The starting design is an 83-residue helical minibinder that lays its second and third helices against a putative transcriptional regulator from Desulfitobacterium. All structures and outcomes here are computed rather than measured, so real binding may differ.

The target sequence: MGVKNRLKEIRHQMFFDKKKDIAEFLGLAPANYSRYEHQHVQPSLEMALKMARKLNMKVEDIVYLEESPDE

The starting binder sequence: SEEEEARRELEAFKEELERYEEALRRKAGSMSKPERELLEKLEQIISFLDEVLASDQMVERLELFEWYLRKLREEFEEARAAQ

Predicted structure:
Amino acid sequence: MGVKNRLKEIRHQMFFDKKKDIAEFLGLAPANYSRYEHQHVQPSLEMALKMARKLNMKVEDIVYLEESPDE
Amino acid sequence: SEEEEARRELEAFKEELERYEEALRRKAGSMSKPERELLEKLEQIISFLDEVLASDQMVERLELFEWYLRKLREEFEEARAAQ
């Protein structure tokens, strides 16, 4: 159980062909964005709120808490 | 109103993108691979823009479409320069 994000799906939904494109739009270094997209680290609350504003999305549509399948 | 201004700006963005589409289509069979890829991307973005124009999210989406326009403008000029 832990925090996960939907950035890979969002990138495709928003027609960002390359990770560097959405990273630029979000004001992030491509390497840092890539770590988020691959779930190696998760955005801080502040970063998630900034992403939500830039993407015009709710923060809970970007990050979520992954639960056990049996719950 | 803010919404009316956003609509005018988004419609102006659409007109600029459609001019790029028309310019590429005039080349028809002489279109390069980068130009064909750009045409497909323009079609996708214009379709998304039409969805936004039919929504209540025009104001919130302005920054995104300003970014798209800037990048597509760059790609258009780069694709033409590669000829």

Helix 2 of the binder meets a target loop. Q44, I45 and F48 gather around the target's F15, and K41 forms a salt bridge with its D17. On helix 3, L64 rests against target M14, F16 and F25, W67 covers target F16, D21 and F25, and Y68 hydrogen-bonds to the backbone of target M14.

Polar contacts flank this hydrophobic centre. At one end of helix 3, E60 touches target N56, R61 hydrogen-bonds to the backbone of target L55, and E63 pairs with target K54. Further along, R70 and K71 both form salt bridges with target E24. Each design is compared with the reference, meaning the best binder so far, which at first is this one.

Following K41A in helix 2, the binder is predicted to bind the target much more weakly. Alanine has neither the charge nor the reach to pair with target D17, and the binder no longer settles into a reliable position. This suggests that the salt bridge helps locate helix 2 on the loop.

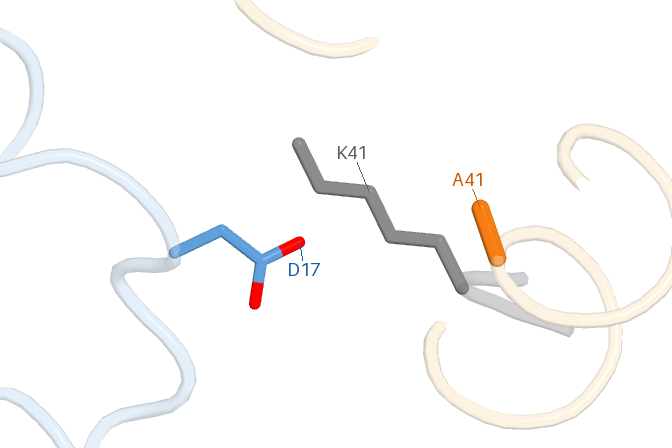
K41A beside target D17, with the old side chain in gray, the new one in orange and target residues in blue. In every panel, a dashed line is a polar contact in that particular model; the text goes by what most predictions agree on, which may be fewer bonds.

The expected effect of Q44G on binding is neutral, and the reference stays. Glutamine lies against target F15, whereas glycine only grazes it. That contact seems dispensable, perhaps because the binder's I45 and F48 also hold the ring.

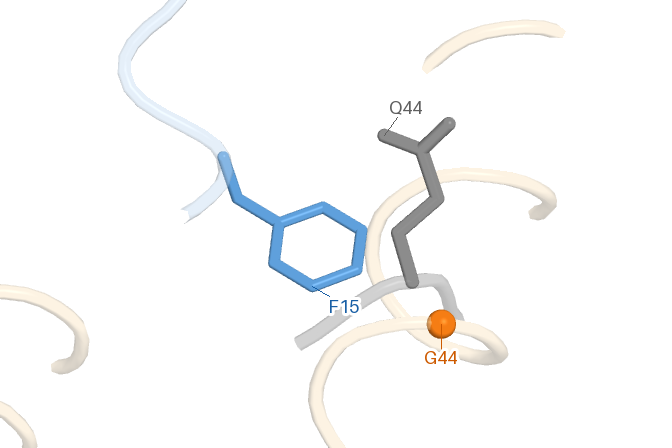
Q44G beside target F15.

Of the two, the reference and the F13I design, the better predicted binder is the new design. Position 13 lies in helix 1, where neither phenylalanine nor isoleucine keeps up any contact with the target, so the interface does not explain the gain. F13I joins the reference and is carried forward.

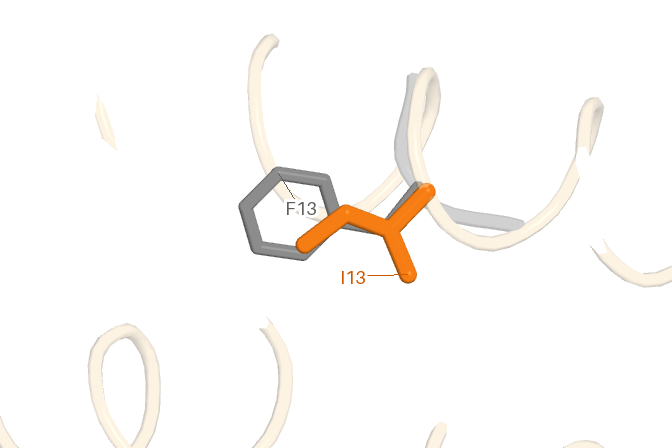
F13I, with no target residue near enough to be drawn.

Following K41L, modelled binding is weaker. Leucine only brushes target F15 and D17, and the salt bridge is gone. The binder's E75 also ceases to sit near the like-charged target D17, but any relief is evidently too small to compensate. Hydrophobic bulk appears to be a poor substitute for the positive charge.

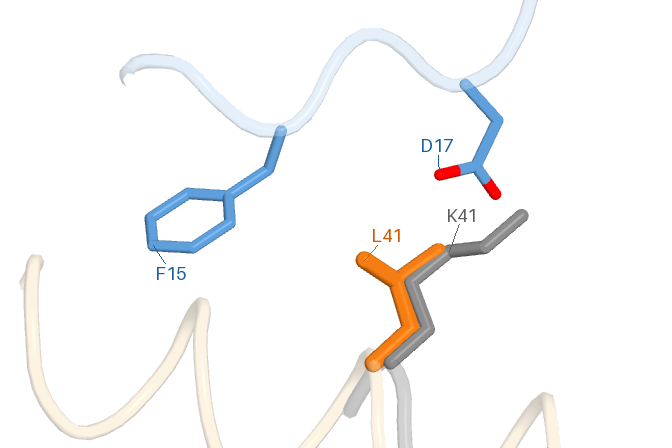
K41L with target F15 and D17.

The computed effect of K71E, in helix 3, on binding is negative. Lysine pairs with target E24, whereas glutamate puts a negative charge close to both E24 and D21 of the target. The binder's R70 loses its bridge to E24 as well. Repulsion from this acidic patch is the likely cost.

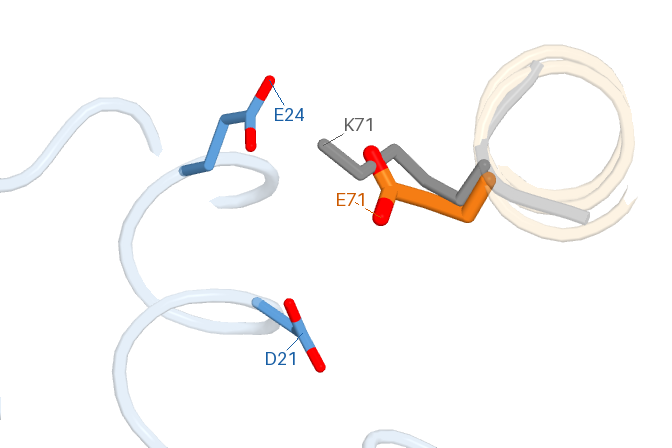
K71E with target D21 and E24.

Between the reference and the L64F design, neither is predicted to bind better, so leucine stays. Phenylalanine meets the same target residues, M14, F16 and F25. Nearby, the binder's R61 gains contact with target M14 and its W67 with target E24, while its Y68 moves its hydrogen bond from the backbone of target M14 to that of F15. The patch seems to accommodate a larger hydrophobic group without rewarding it.

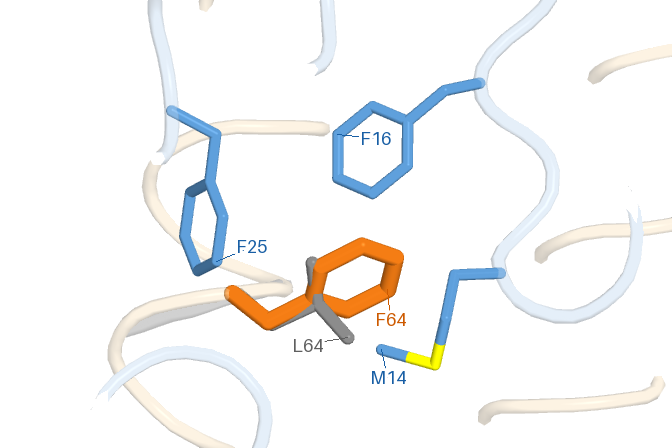
L64F among target M14, F16 and F25.

With K41P, the binder is expected to hold the target far more weakly. The bridge to target D17 is lost, and the prediction yields no dependable arrangement of the two chains. Proline also lacks the backbone NH that a helix uses for hydrogen bonding, so it may distort helix 2 besides removing the charge.

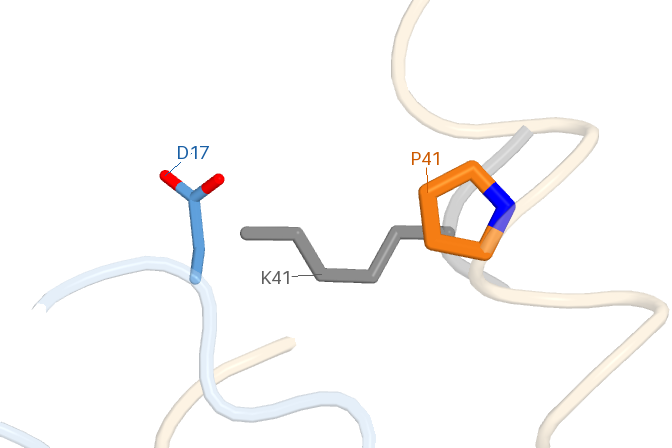
K41P beside target D17.

The predicted effect of F48M on binding is strongly negative. Methionine still reaches from helix 2 to target F15, so no missing partner accounts for the drop. Plausibly a flat, rigid ring fits against the target's phenylalanine in a way that a flexible chain cannot.

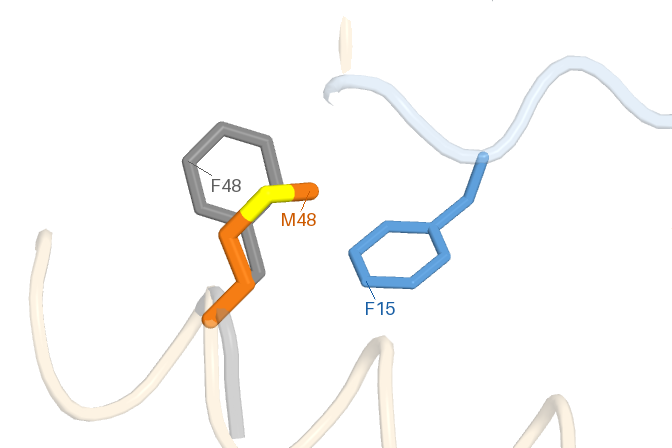
F48M beside target F15.

Of the reference and the Q44M design, the reference is by far the better binder in the prediction. Methionine keeps the contact with target F15, but helix 3 changes its contacts. Its R70 loses the bridge to target E24, its W67 comes against that glutamate, its Y68 gains a hydrogen bond to the backbone of target F15, and its E75 is no longer near target D17. The binder may be sitting differently, though these shifts do not clearly explain so large a loss.

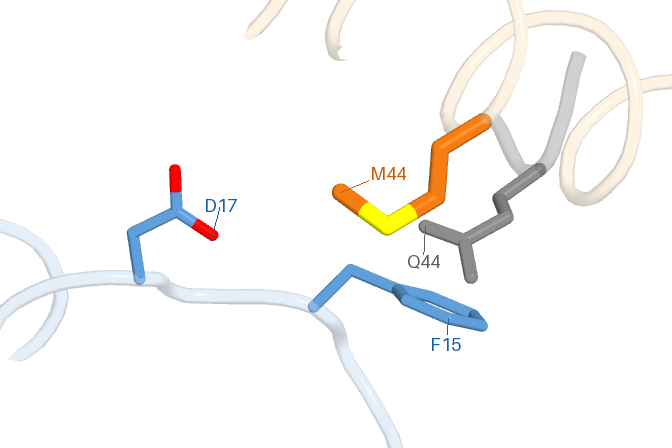
Q44M with target F15 and D17.

Following Q57K, in the binder's loop before helix 3, predicted binding is weaker. Glutamine makes glancing contact with target N56, and lysine makes no lasting contact at all. Further off, the binder's R70 loses its bridge to target E24, and its E75 leaves the vicinity of target D17. The cost may be indirect, since so little is given up locally.

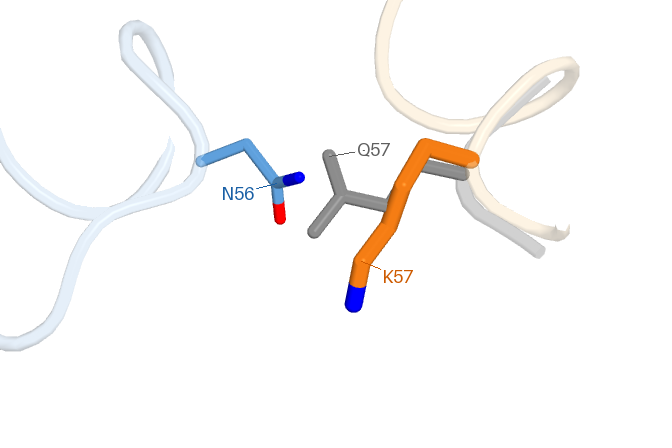
Q57K beside target N56.

W67K has a strongly negative effect on modelled binding. Tryptophan spreads across target F16, D21 and F25, and with lysine in its place the binder cannot be placed with any confidence. Although acidic target residues are close by, a positive charge apparently cannot replace a ring lying against the two phenylalanines.

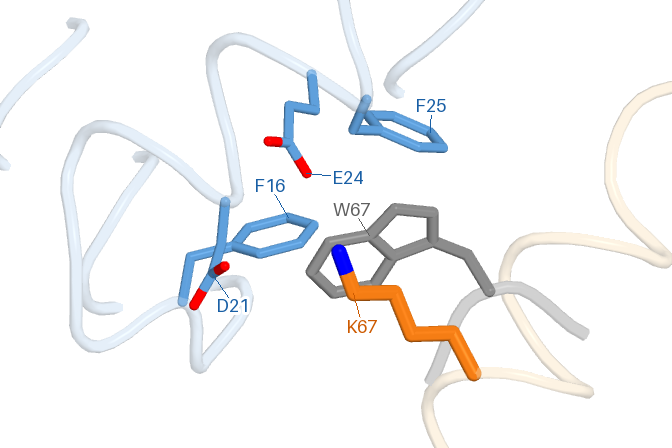
W67K with target F16, D21, E24 and F25.

Of the reference and the K71N design, neither is the better predicted binder, and the swap is not kept. Asparagine gives up the bridge to target E24 and only skims target D21, while the binder's K41 and W67 gain packing against target D17 and E24 respectively. Read alongside K71E, this suggests that avoiding a negative charge here matters more than keeping the bridge.

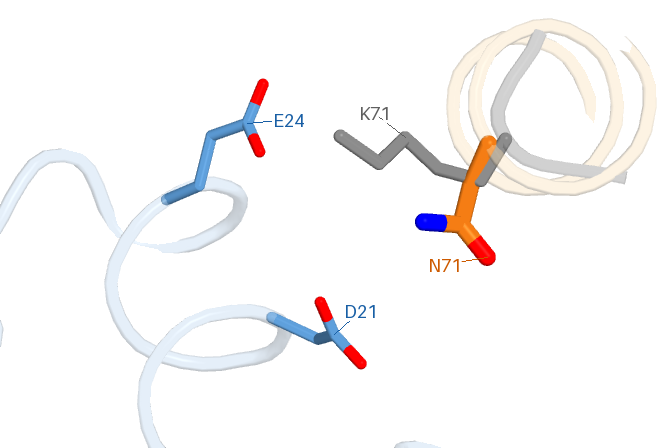
K71N with target D21 and E24.

After R61G, the binder is computed to bind much more weakly. Arginine hydrogen-bonds to the backbone of target L55 and, in the reference, leans on target N56. Glycine scarcely reaches N56, and the binder's L64 also loses target F16. Removing the side chain probably leaves this end of the interface unsupported, and glycine may loosen helix 3 too.

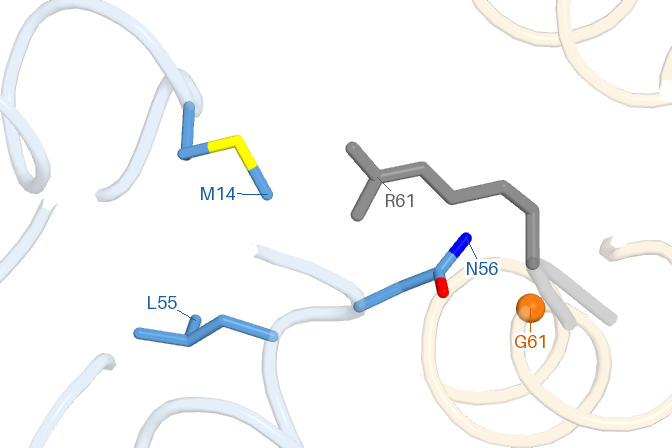
R61G with target M14, L55 and N56.

The expected effect of Q44W on binding is negative. Tryptophan lies against target F15 as glutamine does, but the binder's I45 loses its own contact there, as if crowded out. With glycine tolerated and both methionine and tryptophan costly, position 44 looks like a poor place to add hydrophobic surface.

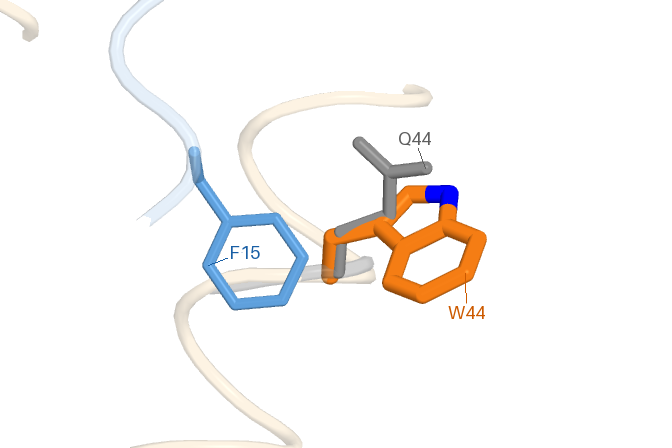
Q44W beside target F15.

Between the reference and the L64Q design, predicted binding favors the reference. Glutamine retains target F25 but loses M14 and F16, and a new contact from the binder's F48 to target M14 does not make up the difference. Since leucine and phenylalanine perform alike, the likely trouble is a polar amide in a nonpolar patch.

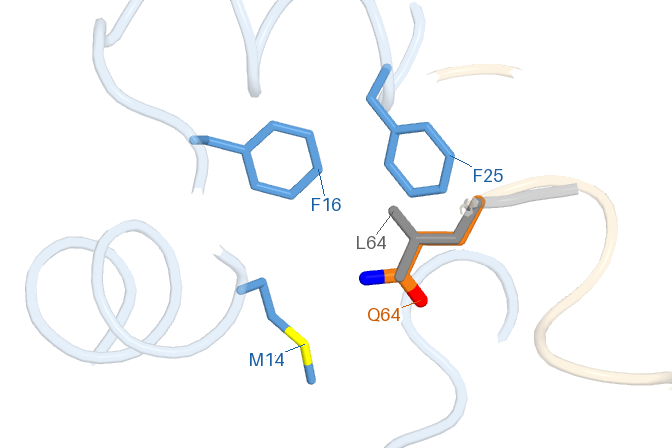
L64Q among target M14, F16 and F25.

Following W67F, the binder is predicted to bind more strongly. The smaller ring keeps target F16, D21 and F25 and adds E24. The binder's Y68 now lies against target F16, and its K71 gains a salt bridge to target D21, though it also nears the positive target K20. The binder's E75 is no longer close to target D17. A compact aromatic group may let helix 3 seat more snugly. The reference now carries F13I and W67F.

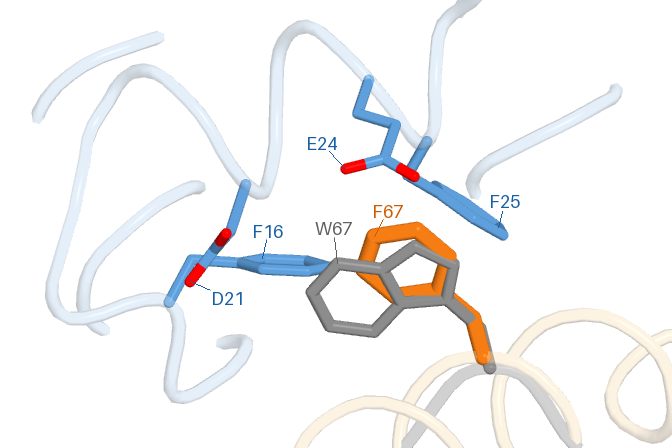
W67F with target F16, D21, E24 and F25.

The modelled effect of Y68H on binding is neutral, so tyrosine stays. Histidine preserves both the hydrogen bond to the backbone of target M14 and the contact with target F16. M14 trades the binder's L64 for its F48 and R61, and R61 lets go of target N56. Either ring seems adequate, presumably because both can pack and donate a hydrogen bond.

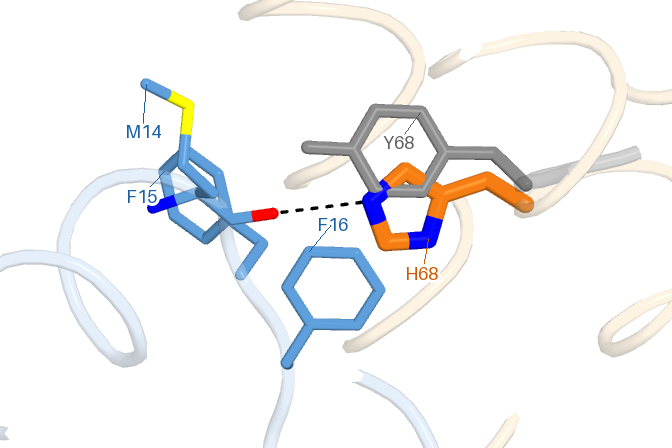
Y68H with target M14, F15 and F16.

Of the reference and a design combining E37K, Q44G and R61F, the better predicted binder is the combination, which becomes the reference. Position 37, in helix 2, has no persistent target contact with either side chain, and G44 gives up most of the contact with target F15. F61 loses the hydrogen bond to target L55 but still lies against target N56, while the binder's E75 returns to the vicinity of target D17. No single swap can take the credit: Q44G alone is neutral in the starting design, and the other two are not tested separately. The contrast with R61G does suggest that position 61 needs a substantial side chain more than it needs the hydrogen bond.

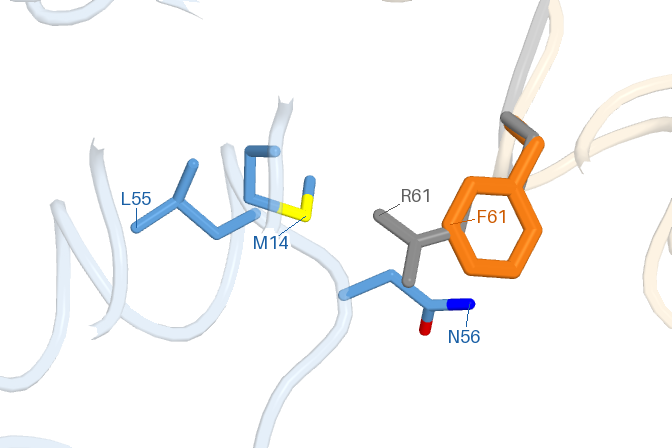
R61F with target M14, L55 and N56.

The best design overall carries F13I, E37K, Q44G, R61F and W67F. It is predicted to bind far better than the starting design, and its interface is modelled with confidence.

Its sequence: SEEEEARRELEAIKEELERYEEALRRKAGSMSKPERKLLEKLEGIISFLDEVLASDQMVEFLELFEFYLRKLREEFEEARAAQ

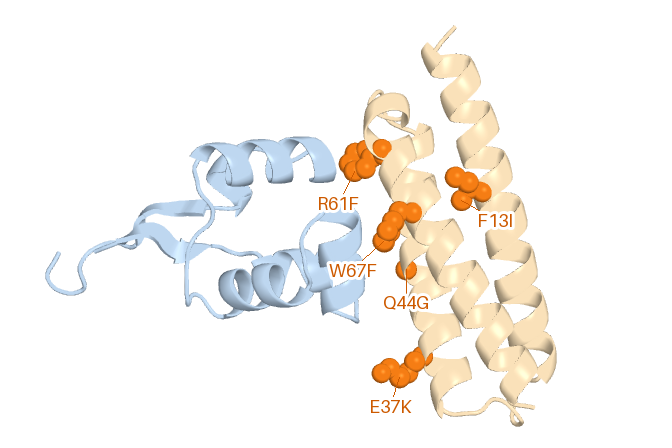
The whole final complex, with the target in pale blue, the binder in pale orange and the side chains that differ from the start as orange spheres.

The predictions favor a binder that covers the target's M14, F15, F16 and F25 with hydrophobic side chains and meets its D17 with a positive charge. On binder helix 2, that means lysine at 41, with I45 and an aromatic F48 against target F15, while position 44 can be glycine or glutamine. On helix 3, they favor leucine or phenylalanine at 64, phenylalanine over tryptophan at 67, and a hydrogen-bonding ring at 68. Position 61 is best filled by a large side chain that reaches target N56, and position 71 by lysine or a neutral asparagine. The binder's E60 and E63 keep their contacts with target N56 and K54, though their importance is untested. Away from the interface, isoleucine is preferred to phenylalanine at binder position 13.

The swaps to avoid, on the same computed evidence, are those that remove the charge at binder position 41, put methionine or tryptophan at 44, or trade the ring at 48 for methionine. The predictions also disfavor lysine at 57, glycine at 61, a polar or charged chain at 64 or 67, and a negative charge at 71 facing the target's D21 and E24.